# Substitutions at a nanobody interface with ThiS

A methionine near the C terminus of ThiS, a sulfur carrier protein from a Verrucomicrobiota bacterium, marked the site studied here. It lay among aliphatic side chains, with charged residues and a proline-containing loop completing the surface. The binder was a 121-residue nanobody (VHH). All structures were predicted, and all outcomes were computed from their interfaces rather than measured.

Target sequence: MTARINGESRTVPDGSTIANLLASFDLPAKNVLVEHNGEPVARDNFSHQTIREDDRIEIISMVAGG

Starting nanobody: QVQLVESGGGLVQAGGSLRLSCAASGFTSRNYRLWWYRQAPGKEREWVAAILTLENKIWYADSVKGRFTISRDNAKNTVYLQMNSLKPEDTAVYYCNVEIPTGDGPLVSYWGQGTQVTVSA

Predicted starting complex, target first:
């Protein structure tokens, strides 16, 4: 299936979760925030929130700002 | 030690208003995400509003859009939830939760103790 991730269309396996997506990018899920179709995804839901055709996903890296 | 203290809960009649506060201390990062969650008896905890502070990006759950407003006072390191047009369905313990970056390490999550909101018909 196809989803739009940080503005770019990308093919993801059917049935992928947010956690699966982050792993496929080799992103450390531990320090990112995710917005899914305009809604924030709680970190506890990364492994339960499924991605569907044409979804919009924004991945936001948190950095220590001091 | 990071501490979050919620306040402002109470008993209010339907149609009324309350303002909840989450006073935060014990961390220096200006970039964090704060959530307001609620949990009614017999139900799972659910988010109602969130703010990402550095970018001032705000989210509301559909059930509260147009009625609840999140705001903050940086001088007091306090985030508020203004709750208007309250309904009996809003009855719950309200919690604040912060997610704070630790450089290259994981985000660290802290919870407050909760404050009871009761909306009578």
């Amino acid at each position: 299936m196809t989803a739009r991730i940080n503005g770019e269309s990308r093919t993801v396996p059917d049935g992928s979760t947010i956690a699966n997506l982050l792993a496929s990018f080799d992103l450390p899920a531990k320090n990112v925030l995710v917005e899914h179709n305009g809604e924030p995804v709680a970190r506890d839901n990364f492994s339960h929130q499924t991605i569907r055709e044409d979804d919009r996903i924004e991945i936001i890296s948190m950095v220590a700002g001091g | 030690q990071v501490q979050l203290v919620e306040s402002g809960g109470g008993l209010v009649q339907a149609g009324g208003s309350l303002r909840l506060s989450c006073a935060a201390s014990g961390f220096t990062s200006r970039n964090y995400r704060l959530w307001w969650y609620r949990q009614a008896p017999g139900k799972e905890r659910e988010w109602v509003a969130a703010i990402l502070t550095l970018e001032n990006k705000i989210w509301y759950a559909d059930s509260v859009k147009g009625r609840f407003t999140i705001s903050r006072d940086n001088a007091k390191n306090t985030v508020y939830l203004q709750m208007n047009s309250l309904k009996p369905e809003d009855t719950a313990v309200y919690y604040c939760n912060v997610e704070i970056p630790t450089g290259d390490g994981p985000l660290v999550s802290y919870w407050g103790q909760g404050t009871q909101v009761t909306v009578s018909a």

Residues were numbered sequentially along each chain, not by an antibody scheme. Each round modified the working design, the best nanobody up to that point, and was compared with it.

## Round 1: Asn31→Gly

Asn31→Gly left the binder's predicted hold on ThiS looser. This CDR1 asparagine had hydrogen-bonded to the backbone of target Val63, and the variant could not be placed reliably. Removing the side chain and making the loop more flexible may both have contributed. Asparagine was retained.

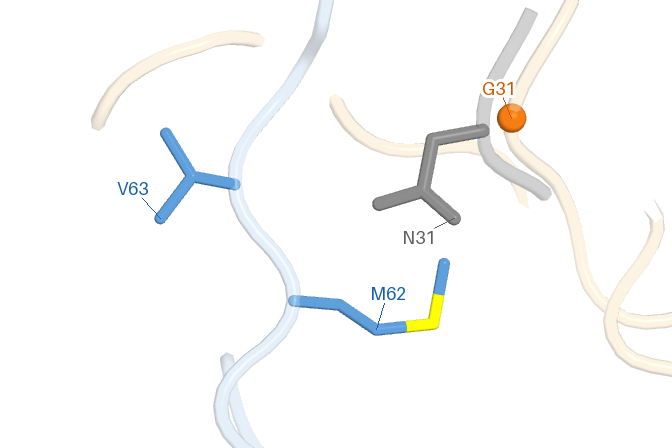
Asn31→Gly beside target Met62 and Val63, with the old side chain gray, the new one orange and target residues blue. The close-ups each come from a single predicted structure, whose polar contacts are dashed; only those that persist from model to model count as bonds in the text.

## Round 2: Val108→His

The Val108→His mutant was expected to bind less avidly than the working design and was discarded. The CDR3 valine had made no consistent contact with ThiS, yet the mutant lacked a well-defined binding mode. The contacts did not explain this.

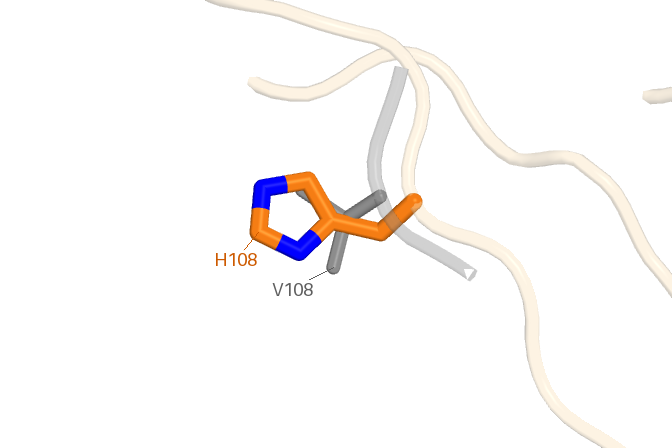
Val108→His, with no target residue near enough to be drawn.

## Round 3: Arg30→Glu, Asn31→Arg, Arg33→Lys and Pro106→Leu

Together, Arg30→Glu, Asn31→Arg, Arg33→Lys and Pro106→Leu were predicted to compromise binding. Binder Asn31, Arg33 and Pro106 had contacted target Val63, Leu33 and Lys30, respectively, whereas binder Arg30 had no regular partner. No dependable complex emerged, and the set was rejected without any one substitution being implicated.

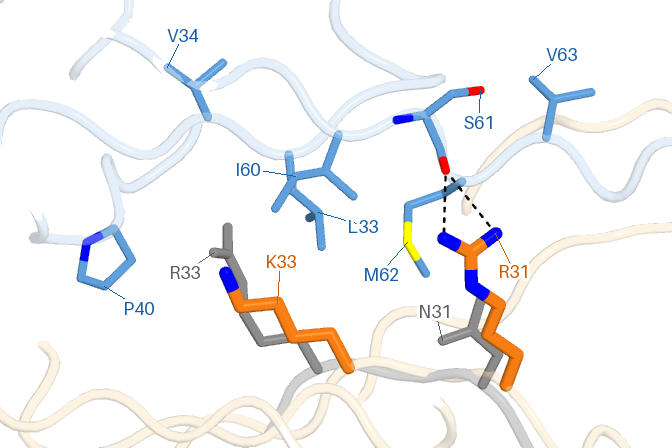
Arg33→Lys and Asn31→Arg among target residues including Leu33, Pro40, Met62 and Val63.

## Round 4: Ser29→Asn, Arg30→Lys, Pro106→Met and Leu107→Ile

In the modelled complex, the variant with Ser29→Asn, Arg30→Lys, Pro106→Met and Leu107→Ile bound more favorably, and it became the working design. Neither CDR1 position engaged ThiS consistently, before or after. In CDR3, Met106 only grazed target Lys30 and Asn31, where proline had rested against that lysine. Ile107 preserved the main-chain hydrogen bond to target Lys30 and the packing on Asn31, Leu33 and Met62, while exchanging contact with Arg43 for Val32.

Elsewhere, binder Trp59 switched its hydrogen bond from target Glu35 to the Gly38 backbone, and binder Arg33 approached the similarly charged target Arg43. This round alone could not apportion the gain.

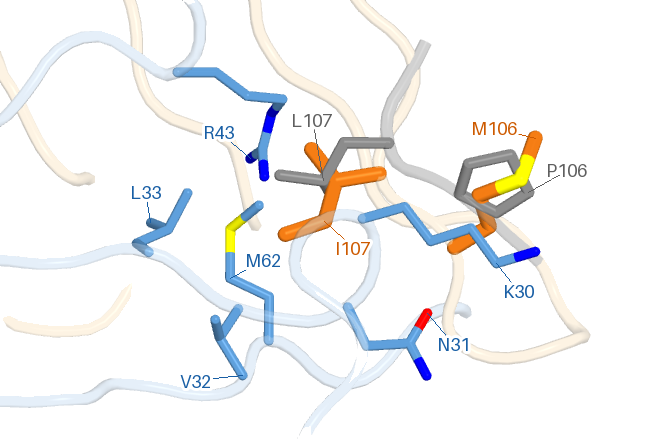
Leu107→Ile and Pro106→Met with target Lys30 to Leu33, Arg43 and Met62.

## Round 5: Ile107→Leu

Ile107→Leu made for a worse predicted binder, so isoleucine stayed. Leucine kept the backbone bond to target Lys30 and most of the packing, although it leaned on that lysine instead of target Asn31. Binder Asn31 also gained a hydrogen bond to target Gly66. This reversion isolated a benefit of isoleucine, whose β-branched side chain may have restrained the loop or fitted the surface better.

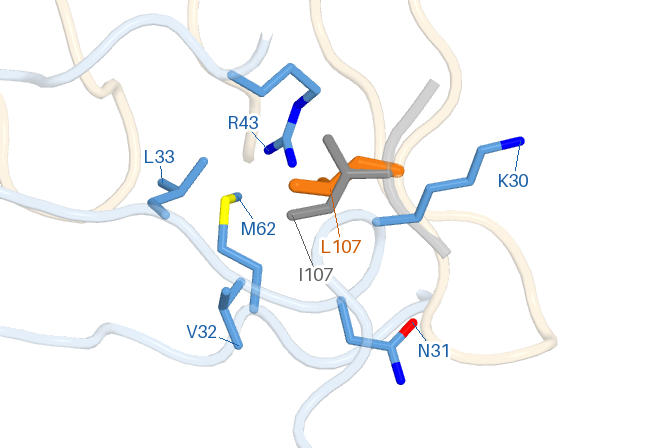
Ile107→Leu beside target Lys30 to Leu33, Arg43 and Met62.

## Round 6: Met106→Pro and Ile107→Leu

The Met106→Pro, Ile107→Leu variant was computed to be a weaker binder than the working design and was dropped. Pro106 again lay against target Lys30, while Leu107 kept its backbone bond but lacked isoleucine's packing on target Val32 and Leu33. The result agreed with round 5 without establishing a separate role for Met106.

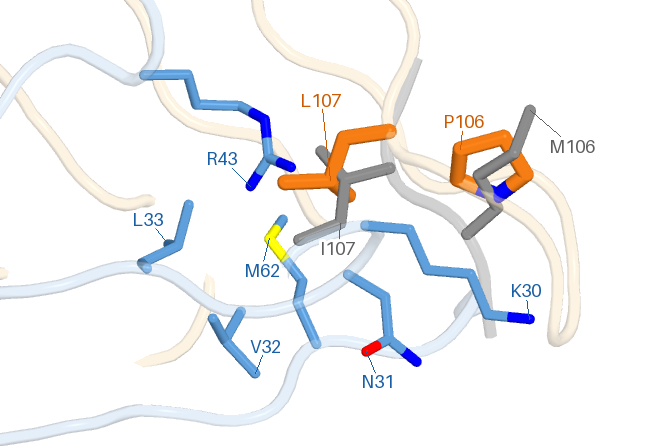
Ile107→Leu and Met106→Pro near target Lys30 to Leu33, Arg43 and Met62.

## Round 7: Leu52→Phe, Trp59→Pro, Glu99→Gly and Thr102→Ile

Leu52→Phe, Trp59→Pro, Glu99→Gly and Thr102→Ile left the modelled grip on ThiS far looser and were not kept. Binder Trp59 had covered target Glu35 and Pro40 and bonded to Gly38, and binder Glu99 had formed a salt bridge with target Arg43. The other replaced residues had made only light contact. The variant had no reliable placement, plausibly because both the indole and the charge pair were removed.

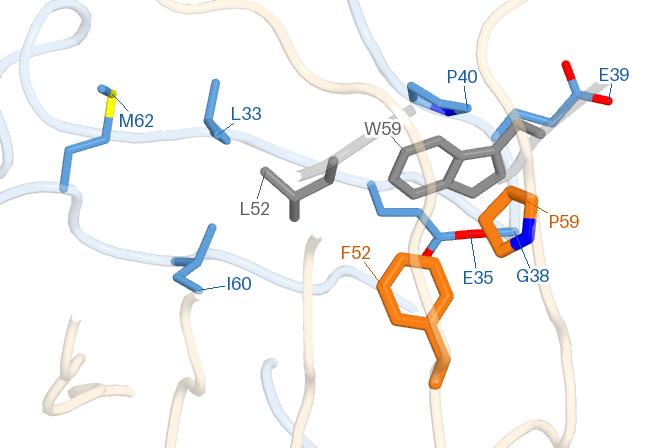
Trp59→Pro and Leu52→Phe with target residues including Leu33, Glu35, Pro40 and Met62.

## Round 8: Arg33→Met

The Arg33→Met mutant was expected to bind more avidly and became the working design. The CDR1 arginine had packed against target Leu33 and hydrogen-bonded to the Val41 backbone, but its positive charge lay close to target Arg43. Methionine kept the packing and gave up the bond, while binder Trp59 regained its hydrogen bond to target Glu35. A long, neutral side chain probably suited the neighboring leucine while relieving repulsion.

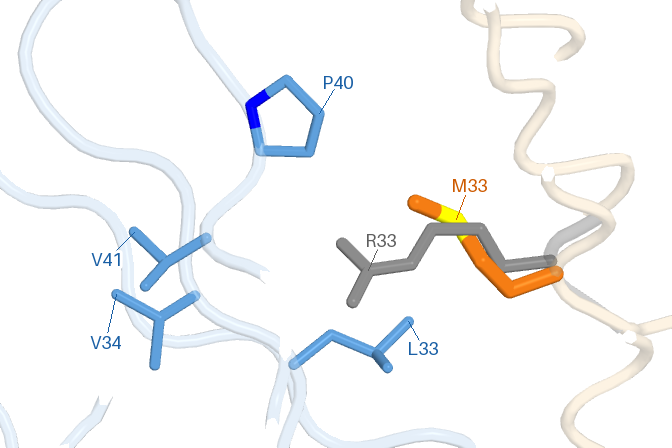
Arg33→Met beside target Leu33, Val34, Pro40 and Val41.

## Round 9: Trp59→Ile and Thr102→Ile

Trp59→Ile with Thr102→Ile was predicted to compromise binding severely, and the pair was rejected. The CDR2 tryptophan had bonded to target Glu35 and lain across Glu35, Glu39 and Pro40, whereas the threonine merely brushed target Ala64. No convincing complex was obtained. Isoleucine has neither a broad ring nor a side-chain hydrogen-bond donor, a likely cost at position 59, although position 102 could also have contributed.

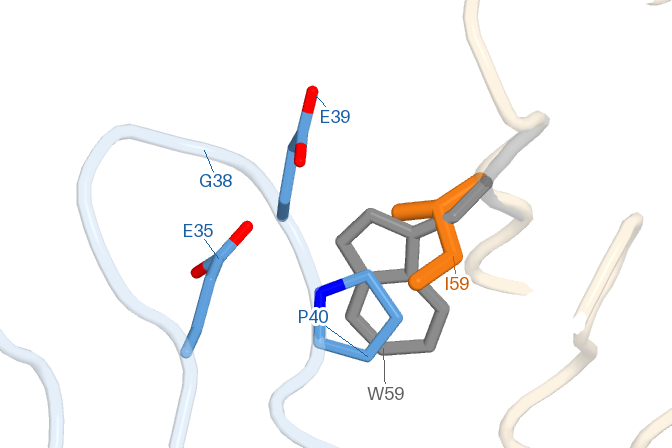
Trp59→Ile, superimposed on the earlier design's pose, with target Glu35, Gly38, Glu39 and Pro40.

## Round 10: Tyr32→His and Ile107→Val

In the computed complex, the Tyr32→His, Ile107→Val variant bound less favorably and was set aside. Binder residue 32 skimmed target Met62 in either form. Val107 rested on target Arg43, having lost isoleucine's backbone bond and its packing on target Lys30 to Leu33 and Met62. The shorter side chain may have covered the hydrophobic surface less well, but its effect was not isolated.

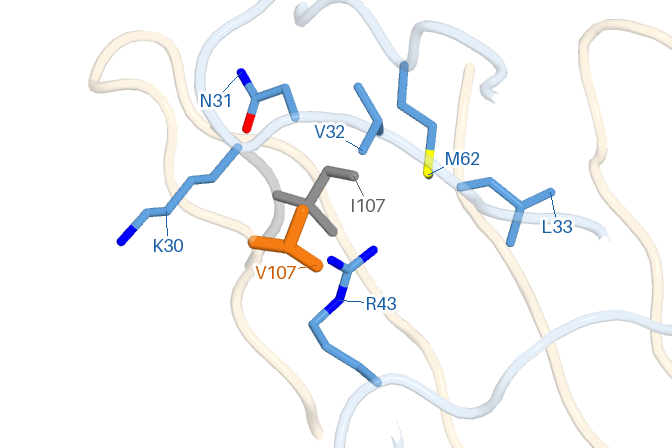
Ile107→Val with target Lys30 to Leu33, Arg43 and Met62.

## Round 11: Thr28→Gly, Lys57→Phe, Glu99→Tyr and Pro101→Ser

Thr28→Gly, Lys57→Phe, Glu99→Tyr and Pro101→Ser made for a far worse predicted binder and were discarded. Binder Lys57 and Glu99 had formed salt bridges with target Glu35 and Arg43, respectively. Binder Pro101 had lain against target Met62 to Ala64, while the threonine had no stable contact. The variant's orientation was uncertain, perhaps because neutral aromatics could not replace the charge pairs and serine offered little nonpolar surface.

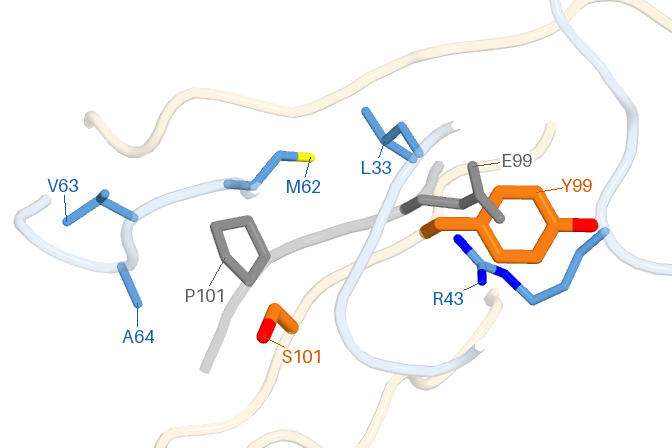
Pro101→Ser and Glu99→Tyr, overlaid on the earlier design's pose, with target Leu33, Arg43 and Met62 to Ala64.

## Round 12: Asp104→Glu

The Asp104→Glu variant was about equal to the working design in predicted binding. Neither acid contacted ThiS consistently from this CDR3 position, so an extra methylene with the same charge presumably mattered little. Aspartate was kept.

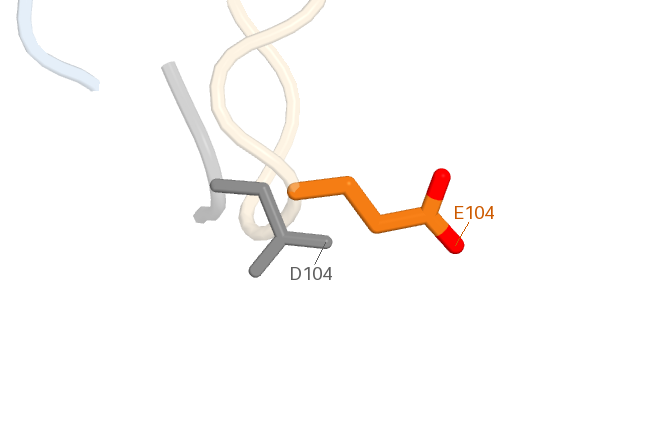
Asp104→Glu, with no target residue within drawing range.

## Round 13: Asn31→Val and Leu52→Glu

Asn31→Val and Leu52→Glu loosened the predicted hold on ThiS and were not adopted. Binder Val31 packed against target Met62, which asparagine had only grazed, and binder Glu52 kept contact with target Leu33 but lost Ile60. Binder Ile107 also lost its bond to target Lys30 and its packing on Val32 and Leu33. Placing a carboxylate against a nonpolar surface was one plausible cause.

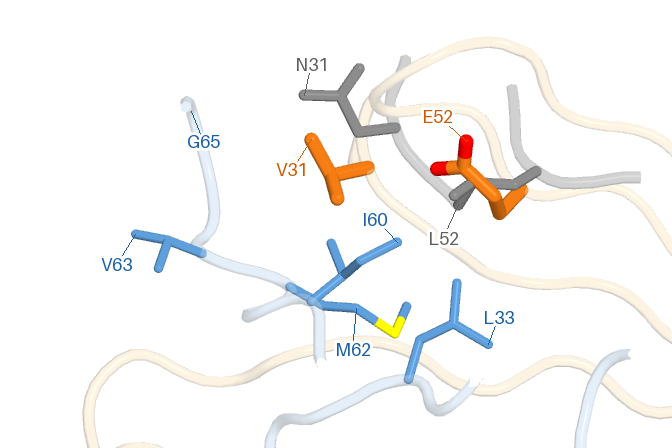
Leu52→Glu and Asn31→Val near target Leu33, Ile60, Met62, Val63 and Gly65.

## Round 14: Glu55→Arg and Ile107→Pro

The Glu55→Arg, Ile107→Pro mutant was expected to bind more avidly and became the working design. In CDR2, Arg55 reached target Ile60, where glutamate had lacked a steady partner. Pro107, having no amide hydrogen, gave up the backbone bond to target Lys30 and settled against target Asn31, Arg43 and Met62. Binder Leu52 and Leu54 gained packing on Met62, although binder Trp59 and Pro101 lost some of their contacts. Broader CDR2 packing or a stiffer CDR3 could have explained the gain, and the two were not separated.

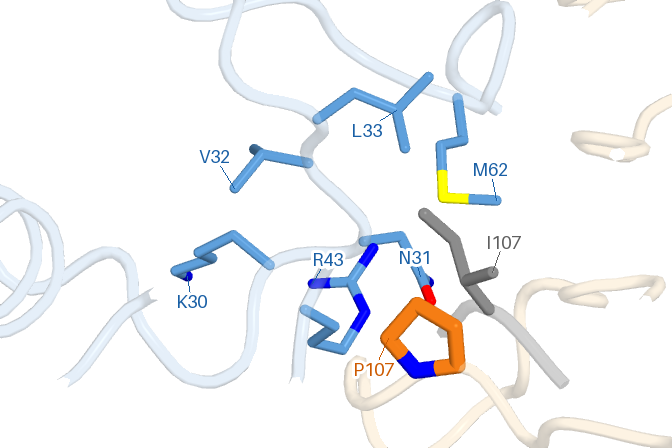
Ile107→Pro beside target Lys30 to Leu33, Arg43 and Met62.

## Round 15: Thr102→Gly

Thr102→Gly was predicted to impair binding greatly, and threonine stayed. Its backbone had hydrogen-bonded to target Asn31, whereas glycine made no lasting contact. Binder Pro101 and Pro107 also lost packing on target Asn31 and Met62, respectively. Because glycine retains the backbone groups needed for that bond, the loss suggested that threonine had helped to shape the loop.

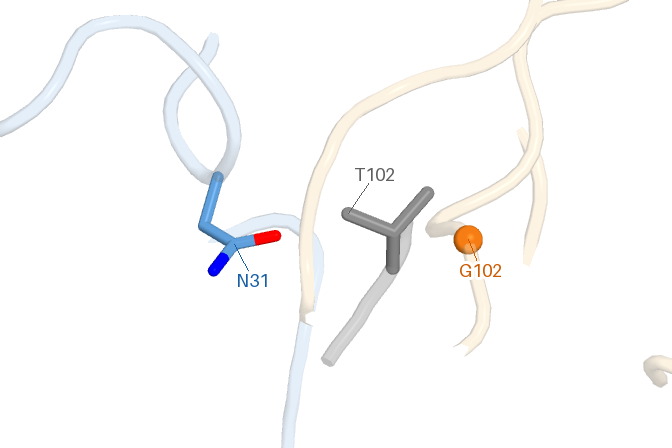
Thr102→Gly beside target Asn31.

## Round 16: Trp35→Tyr

When modelled with ThiS, the Trp35→Tyr variant bound far less favorably and was rejected. Tryptophan had spanned target Pro40, Val41 and Ala42, and with tyrosine no trustworthy arrangement was found. Aromatic character alone appeared insufficient, pointing to the size and shape of the indole.

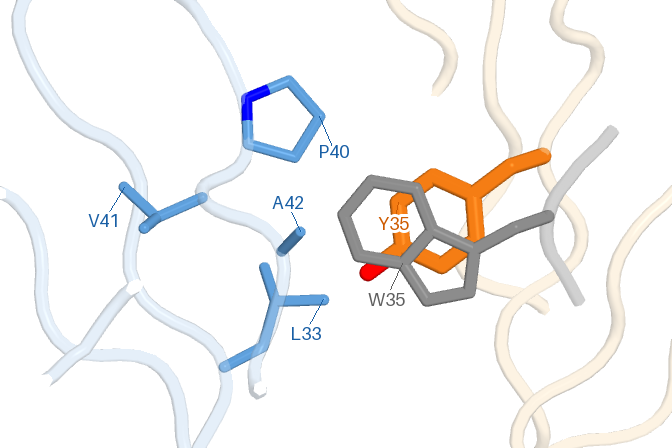
Trp35→Tyr with target Leu33, Pro40, Val41 and Ala42.

## Round 17: Lys57→Val, Pro101→Thr, Gly105→Phe and Met106→Gln

Lys57→Val, Pro101→Thr, Gly105→Phe and Met106→Gln made for a much poorer predicted binder and were dropped. Lysine had paired with target Glu35, proline had packed against target Asn31, Met62 and Val63, and glycine had bonded to the backbone of target Lys30 and Asn31. Methionine had made only marginal contact. The variant could not be positioned with confidence. Loss of the salt bridge and crowding where the backbones met were both plausible reasons.

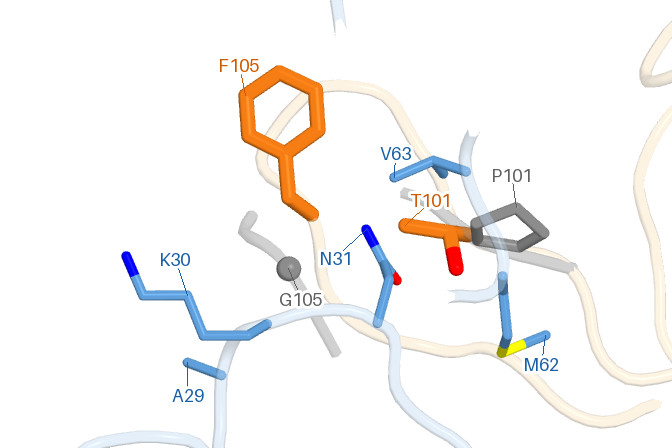
Gly105→Phe and Pro101→Thr, placed on the earlier design's pose, with target Ala29 to Asn31, Met62 and Val63.

## Round 18: Pro107→Ser

The Pro107→Ser variant was computed to be a far weaker binder, so proline remained. Serine only brushed target Asn31, Arg43 and Met62, against which the ring had packed. Small, polar and more flexible, it probably supplied neither the nonpolar bulk of proline or isoleucine nor their restraint on the backbone.

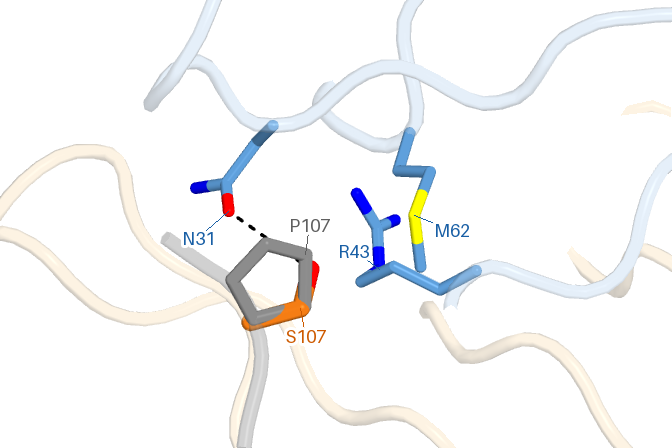
Pro107→Ser with target Asn31, Arg43 and Met62.

## Round 19: Asn31→Thr, Leu52→Tyr, Asp104→Asn and Met106→Glu

Asn31→Thr, Leu52→Tyr, Asp104→Asn and Met106→Glu left the predicted hold looser and were not retained. Binder positions 31, 104 and 106 made at most glancing contacts before and after. Tyr52 kept leucine's packing on target Leu33 and Met62, and binder Lys30 reached target Gly66. However, binder Leu54 lost target Met62 and Ala64, and binder Arg55 lost target Ile60. The bulkier tyrosine may have displaced its CDR2 neighbors, although it was not tested alone.

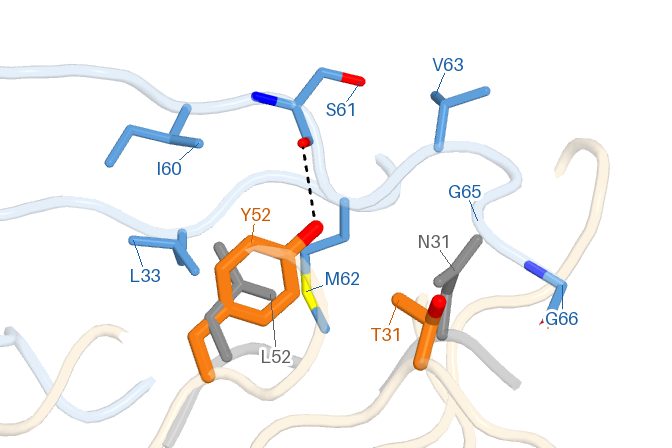
Leu52→Tyr and Asn31→Thr among target residues including Leu33, Ile60, Met62 and Gly66.

## The resulting design and the preferences of ThiS

The best design was that of round 14, which differed from the start by Ser29→Asn, Arg30→Lys, Arg33→Met, Glu55→Arg, Pro106→Met and Leu107→Pro. It was predicted to bind far better than the starting nanobody, with moderate confidence in the modelled interface.

Final nanobody: QVQLVESGGGLVQAGGSLRLSCAASGFTNKNYMLWWYRQAPGKEREWVAAILTLRNKIWYADSVKGRFTISRDNAKNTVYLQMNSLKPEDTAVYYCNVEIPTGDGMPVSYWGQGTQVTVSA

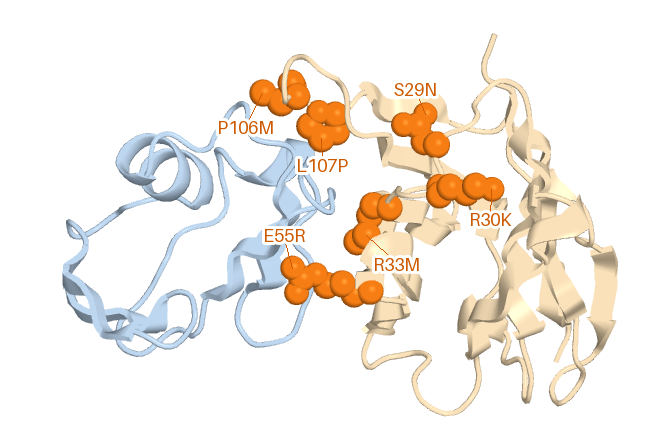
The whole final complex, with ThiS pale blue, the nanobody pale orange and side chains that differ from the start as orange spheres.

The predictions favored nonpolar cover for target Leu33, Met62 and Val63, supplied by binder Met33, Leu52, Leu54, Pro101 and Pro107. Single substitutions supported neutral methionine over arginine at binder position 33 and, at 107, isoleucine over leucine and proline over serine. Around target Pro40, the favored designs carried large indoles at binder positions 35 and 59, with direct evidence for Trp35.

They also matched the target's charges, pairing binder Lys57 with target Glu35 and binder Glu99 with target Arg43, although these positions were changed only in combinations. In CDR3, Thr102 and Gly105 presented backbone groups to the target loop at Lys30 and Asn31.

The predictions argued against positive charge near target Arg43, glycine at binder positions 31 or 102, a smaller ring at 35, serine at 107 and histidine at 108. Less directly, they disfavored acidic or bulky aromatic residues at binder position 52, and the removal of Trp59 or either salt bridge.